# Nanobody substitutions against a PadR-like transcriptional regulator

The target was a PadR-like family transcriptional regulator from Mycoplasmatota, or possibly one domain of it.

Target sequence: MSTQLKKGVLEMVVLNKIAQRDTYGYDIYQEISSNMAISESTIYPILRKLTKEGLCETYLRESSEGPPRKYFKITRQGKRRIEVLRVDWTKFQRVVNLMIRSDRYE

Starting nanobody (VHH), numbered sequentially rather than by an antibody scheme: QVQLVESGGGLVQPGGSLRLSCAASGFTFSEYTMTWVRQAPGKGPEWIAVISDKDVIMRTDSTKGRFTISRDNAKNTLYLQMTSLKPEDTALYYCAKLTDLRGTIEYRGPGTQVTVSS

Predicted structure:
Amino acid sequence: MSTQLKKGVLEMVVLNKIAQRDTYGYDIYQEISSNMAISESTIYPILRKLTKEGLCETYLRESSEGPPRKYFKITRQGKRRIEVLRVDWTKFQRVVNLMIRSDRYE
Amino acid sequence: QVQLVESGGGLVQPGGSLRLSCAASGFTFSEYTMTWVRQAPGKGPEWIAVISDKDVIMRTDSTKGRFTISRDNAKNTLYLQMTSLKPEDTALYYCAKLTDLRGTIEYRGPGTQVTVSS
Repeated sequence: MSTQLKKGVLEMVVLNKIAQRDTYGYDIYQEISSNMAISESTIYPILRKLTKEGLCETYLRESSEGPPRKYFKITRQGKRRIEVLRVDWTKFQRVVNLMIRSDRYE
Repeated sequence: QVQLVESGGGLVQPGGSLRLSCAASGFTFSEYTMTWVRQAPGKGPEWIAVISDKDVIMRTDSTKGRFTISRDNAKNTLYLQMTSLKPEDTALYYCAKLTDLRGTIEYRGPGTQVTVSS
């Protein structure tokens, strides 16, 4: 997957994870990286972008050891955005899958 | 390379005040959560205060609101304003850069000594 295509899909996946529940930043990385090859250095800029755009917000929560952890919470704007993104993705992936089906070249 | 250099420590009488500074270089300072940590002789490290890249602050209860963390992103500098100092505040104070996602100490400075004694 090209870097540009991967980036847009990752933003949707990250935002969707935050929409499910308030999430510690490292847990988001762990959940995504268990399903695809990705680095921490890719995930944090996405989280920063989503926060800057007002789609999520952050707060600190105490940790049993060490400094407080940063958690991400979905905003009302973020909830609206993920709904649009899911619909757009469904339309796009259906078209792409139809266009690349190998069993249609006969 | 990452560098953190603390200053502003010294000998101060009980009830006094100090302002610690931490000059940062080698990374985009404004993008990271920073913390102040202290370590007294024979004790483990104790985090004092945290400030996020969005200026969200959390402070440890042990200092009872006497210490205030702040940052100046234009000067790449972290601060700790300490007031009403007590002998139990005597420690080596250092700033630290936390990792992006885990929030663990990635880099720290050598520290500046604060000694509170009459």

All structures and changes in binding described here were predicted by computer, and none was measured in the lab.

## CDR2 and the target's strands

The first design, V50M in the nanobody's CDR2, underperformed the starting sequence in silico. Val50 had rested against Pro68 in a target loop, whereas the methionine variant could not be placed reliably on the target. A short, branched side chain may have suited that space better.

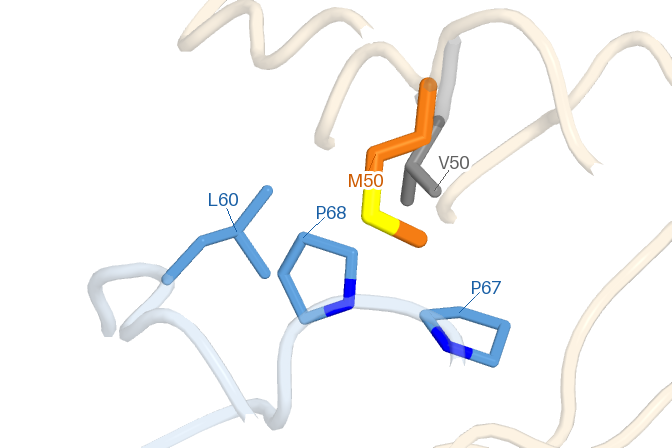
V50M beside target Leu60, Pro67 and Pro68, with the old side chain in gray, the new one in orange and target residues in blue. These views use one predicted model apiece and draw its polar contacts as dashes; the discussion ignores those that don't recur across predictions.

D53N/L98I, spanning CDR2 and CDR3, also underperformed the start. Binder Asp53 had formed a salt bridge with target Lys70, and binder Leu98 had touched target Pro67. Asparagine removed the charge and isoleucine moved a branch toward the backbone, but with no dependable model of the complex, the cost could not be traced to either.

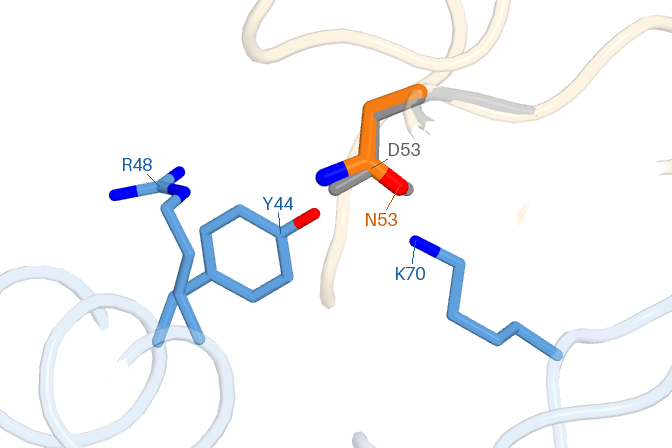
D53N laid onto the earlier design's pose, near target Tyr44, Arg48 and Lys70.

The CDR2 charge reversal K54D outperformed the start by a wide margin in silico and became the parent sequence, the base for further substitutions. Lys54 had only grazed target Thr51 and Thr58, while Asp54 made a hydrogen bond to Thr58 on a strand. Target Arg48 also switched its salt bridge from binder Glu31 to Asp53, suggesting that a more acidic CDR2 suited this basic patch. The gain came even though binder Trp47 lost its packing against target Gly66 and binder Asp100 came close to the similarly charged target Glu40.

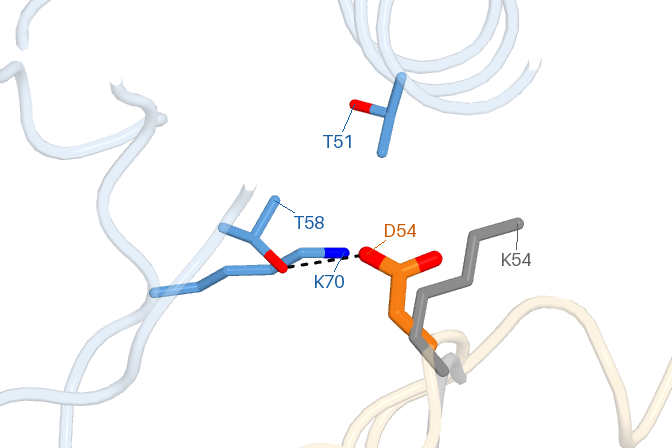
K54D with target Thr51, Thr58 and Lys70.

## The CDR loops across the helices and strands

E31D/L101M greatly underperformed the new parent sequence. In CDR1, Glu31 had lain against target Arg48 and made a backbone hydrogen bond to target Tyr44. In CDR3, Leu101 had filled a pocket among the target's helices, lined by Gly25, Tyr26, Tyr29, Glu40, Ile43 and Tyr44. The variant gave no trustworthy pose, so the shorter acid, the unbranched methionine or both could have been responsible.

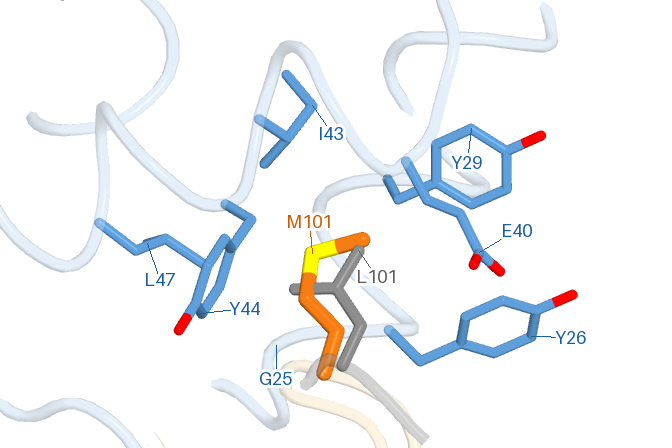
L101M among target Gly25, Tyr26, Tyr29, Glu40, Ile43, Tyr44 and Leu47.

With S52T/I57T in CDR2, the design outperformed the parent sequence in silico, and both substitutions were carried forward. Ser52 had made no consistent contact, but Thr52, with its extra methyl group, reached Leu60 on a target strand. Binder position 57 only brushed Leu60 before and after. The new packing was a plausible source of the gain, although neither substitution was tested alone.

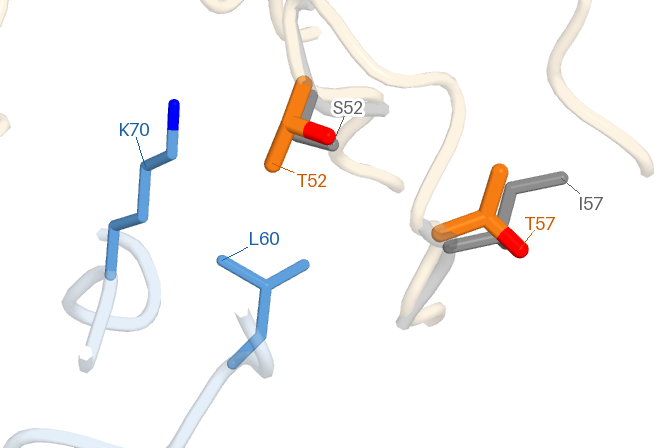
S52T/I57T near target Leu60 and Lys70.

S30W/T52R underperformed badly. Ser30 in CDR1 had scarcely reached target Arg48, and Thr52 in CDR2 had sat against target Leu60. Both replacements were much larger, and arginine added positive charge near target Lys70. Crowding or repulsion was possible, but the modelled complex was too uncertain to show either.

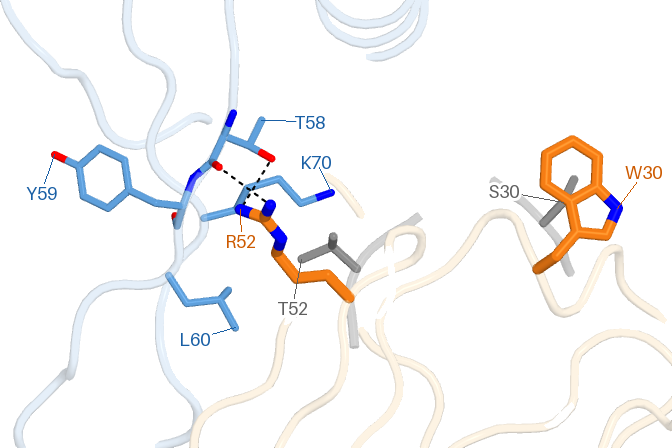
S30W/T52R, with target Thr58, Tyr59, Leu60 and Lys70 drawn.

M58R, at the end of CDR2, underperformed the parent sequence. Met58 had packed against target Leu60, Glu62 and Pro68, and arginine kept those neighbors while adding a salt bridge to Glu62. The contacts alone did not explain the decline. One possibility was that the ion pair failed to repay the cost of putting a charge beside nonpolar leucine and proline.

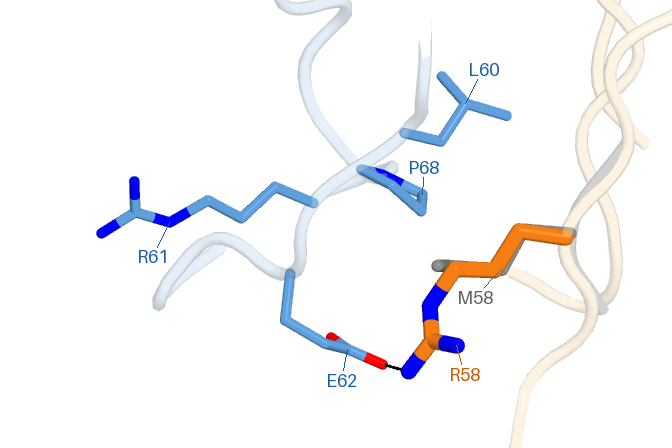
M58R beside target Leu60, Arg61, Glu62 and Pro68.

The CDR3 substitution L101W strongly underperformed in silico. Tryptophan preserved the backbone-to-backbone hydrogen bond with target Tyr26 and most of leucine's pocket contacts, but no longer touched target Ile43. Elsewhere, binder Met58 lost contact with target Glu62, while binder Asp100 left target Glu40 and paired with target Lys70. The large ring probably could not seat as leucine had, shifting the interface around it.

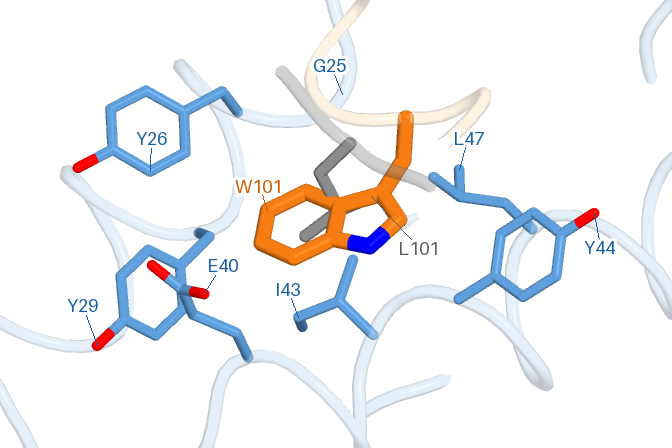
L101W among target Gly25, Tyr26, Tyr29, Glu40, Ile43, Tyr44 and Leu47.

E31Y in CDR1 roughly matched the parent sequence and was not retained. Like glutamate, tyrosine lay against target Arg48 and made the backbone hydrogen bond to target Tyr44. Neither interaction required an acidic side chain, which may explain why such a different residue was tolerated.

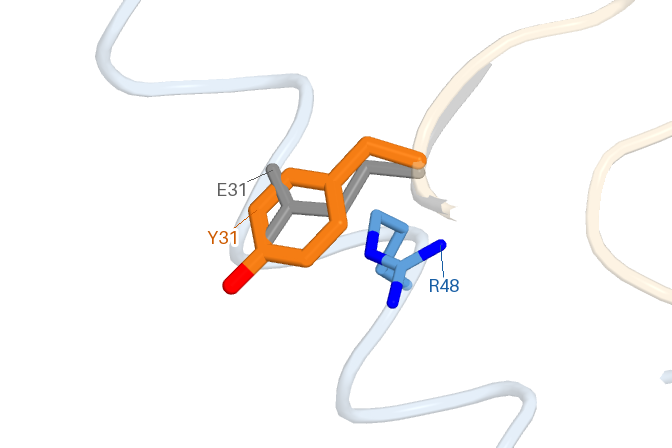
E31Y beside target Arg48.

T57I/R102Y underperformed by a large margin. The first substitution restored the original isoleucine at a CDR2 position that only skimmed target Leu60. The second removed a CDR3 arginine that had packed against and hydrogen-bonded to target Tyr26, formed a salt bridge with target Glu40 and made a backbone hydrogen bond to target Tyr24. Those contacts made Arg102 the likelier loss, although the changes came together and yielded no reliable pose.

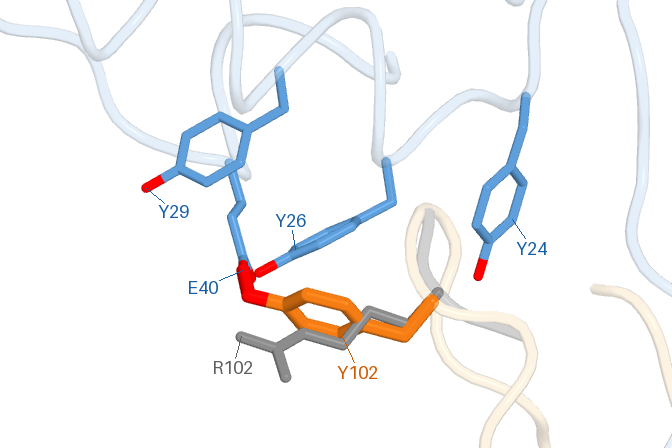
R102Y with target Tyr24, Tyr26, Tyr29 and Glu40.

T33I/D54A likewise underperformed heavily in silico. In CDR1, Ile33 packed against target Lys70, which threonine had hardly reached. In CDR2, Ala54 could not keep aspartate's hydrogen bond to target Thr58, and binder Val50 lost a contact it had by then made with target Leu60. Losing the hydrogen bond was a reasonable explanation given the K54D result, but Ile33 may also have contributed.

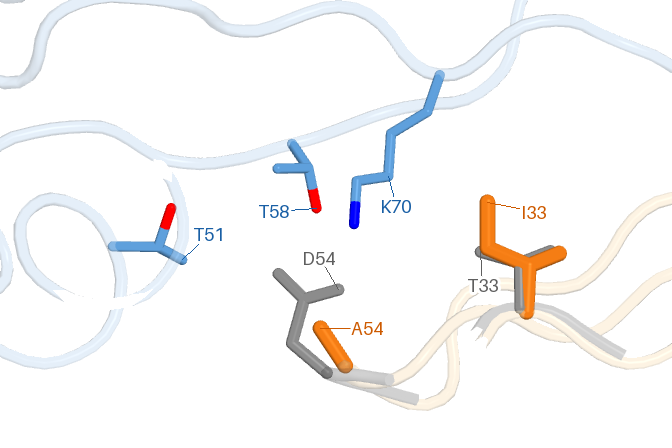
T33I/D54A near target Thr51, Thr58 and Lys70.

## The helical pocket and the basic patch

Placing tyrosine in CDR3 with L101Y gave a design that greatly underperformed the parent sequence. The backbone hydrogen bond to target Tyr26 survived, but of leucine's packing partners only target Glu40 remained. As with tryptophan, a rigid aromatic ring seemed a poor match for the pocket, and the backbone bond apparently could not compensate.

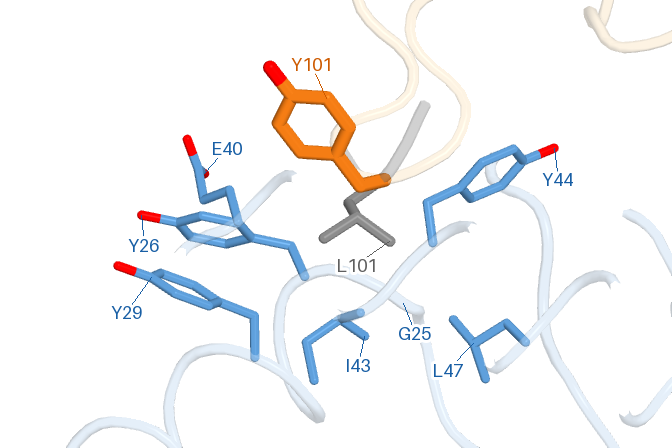
L101Y with target Gly25, Tyr26, Tyr29, Glu40, Ile43, Tyr44 and Leu47.

D53M in CDR2 underperformed sharply in silico. Asp53 had formed salt bridges with target Arg48 and Lys70, whereas methionine merely leaned on target Arg48 and Lys52. A new salt bridge from binder Glu31 to target Lys52 did not rescue the design. This single substitution suggested that the basic patch called for negative charge at binder position 53.

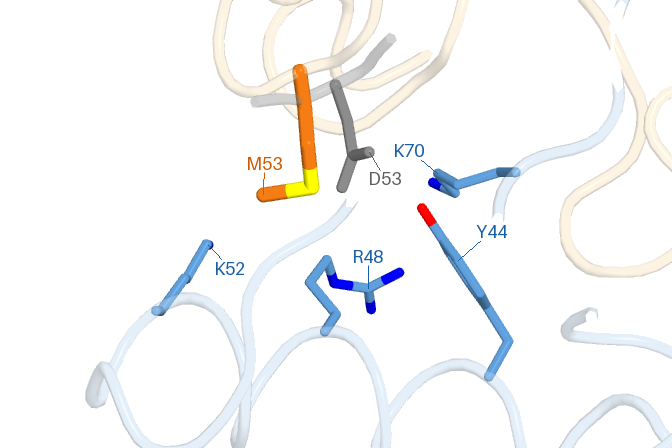
D53M near target Tyr44, Arg48, Lys52 and Lys70.

L101V underperformed too, though less severely than the aromatic substitutions at this CDR3 position. Valine still touched target Gly25, Tyr26, Glu40 and Tyr44, but lost Tyr29, Ile43 and the backbone hydrogen bond with Tyr26. One carbon shorter than leucine, it appeared to offer suitable chemistry with too little reach.

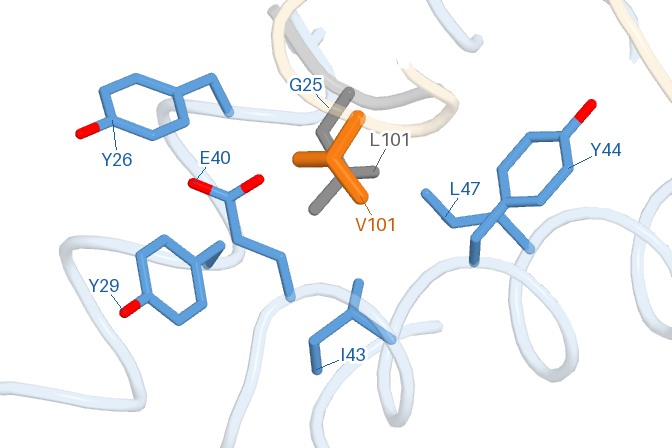
L101V among target Gly25, Tyr26, Tyr29, Glu40, Ile43, Tyr44 and Leu47.

The D53N/G103I design underperformed the parent sequence by a wide margin. Asparagine removed the CDR2 charge that had paired with target Arg48 and Lys70. Isoleucine added bulk and restricted the CDR3 backbone where Gly103 had just grazed target Pro67. No dependable pose emerged, and while the result fitted the other losses of Asp53, the glycine substitution could also have mattered.

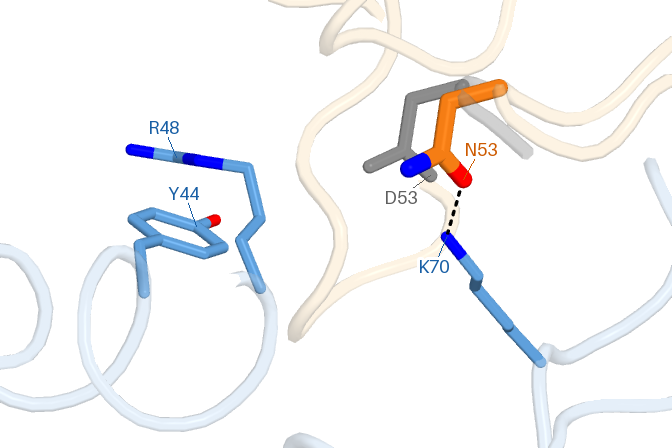
D53N with target Tyr44, Arg48 and Lys70.

## The surfaces around target Leu60 and Glu40

V56Y in CDR2 strongly underperformed in silico. Valine had rested on target Leu60, and tyrosine kept that contact while extending to target Tyr59. Meanwhile, binder Met58 lost its contact with target Glu62. The ring may have disturbed how CDR2 lay along the strand, although these modest contact changes did not fully explain so large a decline.

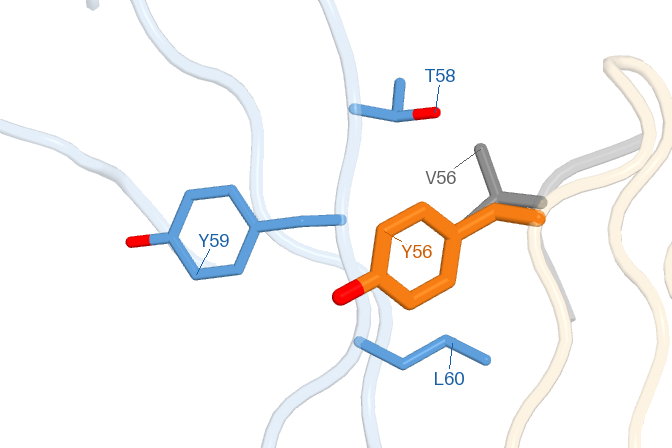
V56Y beside target Thr58, Tyr59 and Leu60.

On its own, the CDR3 substitution R102L underperformed heavily. Leucine could reproduce neither arginine's side-chain hydrogen bond to target Tyr26 nor its salt bridge with target Glu40, and the variant's placement was uncertain. Together with the earlier tyrosine variant, this suggested a preference for arginine's long, hydrogen-bonding side chain.

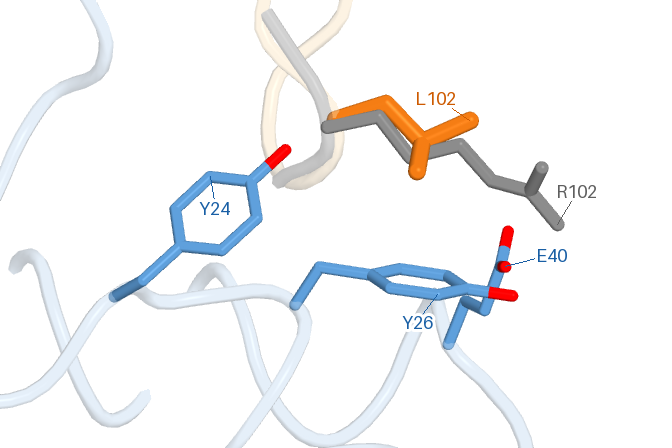
R102L near target Tyr24, Tyr26 and Glu40.

V50M, now made in the parent sequence carrying Thr52, Asp54 and Thr57, again underperformed. This time the complex could be interpreted. Methionine kept valine's contacts with target Leu60 and Pro68 and also reached Pro67, while binder Leu98 lost its own contact with that proline. The longer CDR2 side chain thus seemed to compete with a CDR3 neighbor for the same surface.

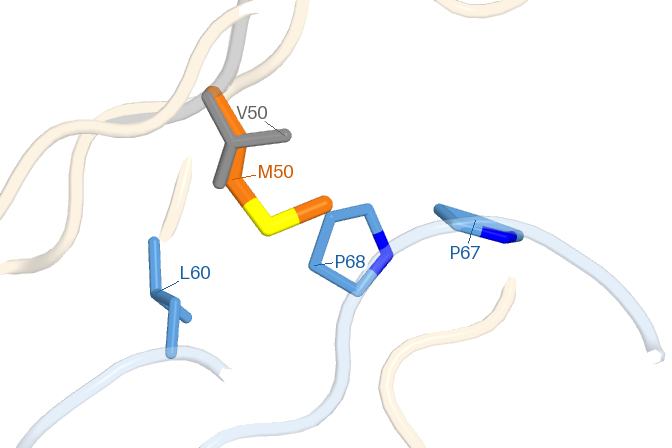
V50M with target Leu60, Pro67 and Pro68.

D100G in CDR3 outperformed the parent sequence in silico and was kept. Asp100 had packed against target Tyr44 but held its negative charge close to target Glu40. Glycine gave up most of that packing and removed the charge, so relief of repulsion was a likely explanation, perhaps helped by a freer backbone. Binder Arg102 also lost its salt bridge with target Glu40, suggesting that its contacts with target Tyr24 and Tyr26 mattered more than that ion pair.

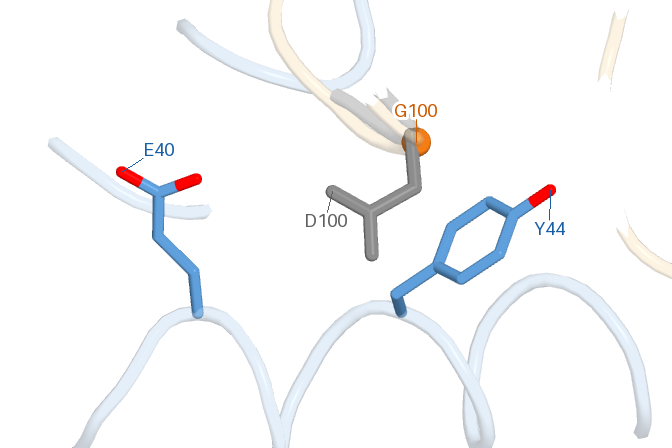
D100G beside target Glu40 and Tyr44.

## The interface as a whole

The best design overall carried S52T/K54D/I57T/D100G. It far outperformed the starting sequence in silico, and its interface was predicted with confidence.

Final sequence: QVQLVESGGGLVQPGGSLRLSCAASGFTFSEYTMTWVRQAPGKGPEWIAVITDDDVTMRTDSTKGRFTISRDNAKNTLYLQMTSLKPEDTALYYCAKLTGLRGTIEYRGPGTQVTVSS

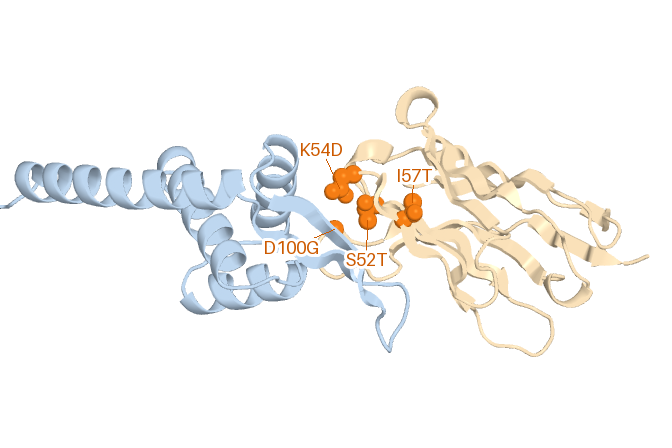
The whole final complex, with the target in pale blue, the binder in pale orange and the side chains that differ from the start as orange spheres.

In CDR3, the predictions favored leucine at position 101 for the target's helical pocket, where valine seemed too short and aromatic rings fitted poorly. They also favored arginine at 102 against target Tyr24 and Tyr26, and glycine over aspartate at 100, near target Glu40.

In CDR2, they favored aspartate at 53 to pair with target Arg48 and Lys70, and aspartate at 54 to hydrogen-bond with target Thr58. The target's nonpolar Leu60, Pro67 and Pro68 were covered by the binder's compact Val50, Thr52 and Val56, together with Met58, Leu98 and framework Trp47. Position 31 in CDR1 was more permissive, accepting glutamate or tyrosine.

The changes to avoid, according to the predictions, were removing the CDR2 acids, replacing Leu101 or Arg102, adding bulk at binder positions 50 or 56, and putting arginine at binder position 58. An extra contact or salt bridge was not by itself a sign of stronger predicted binding.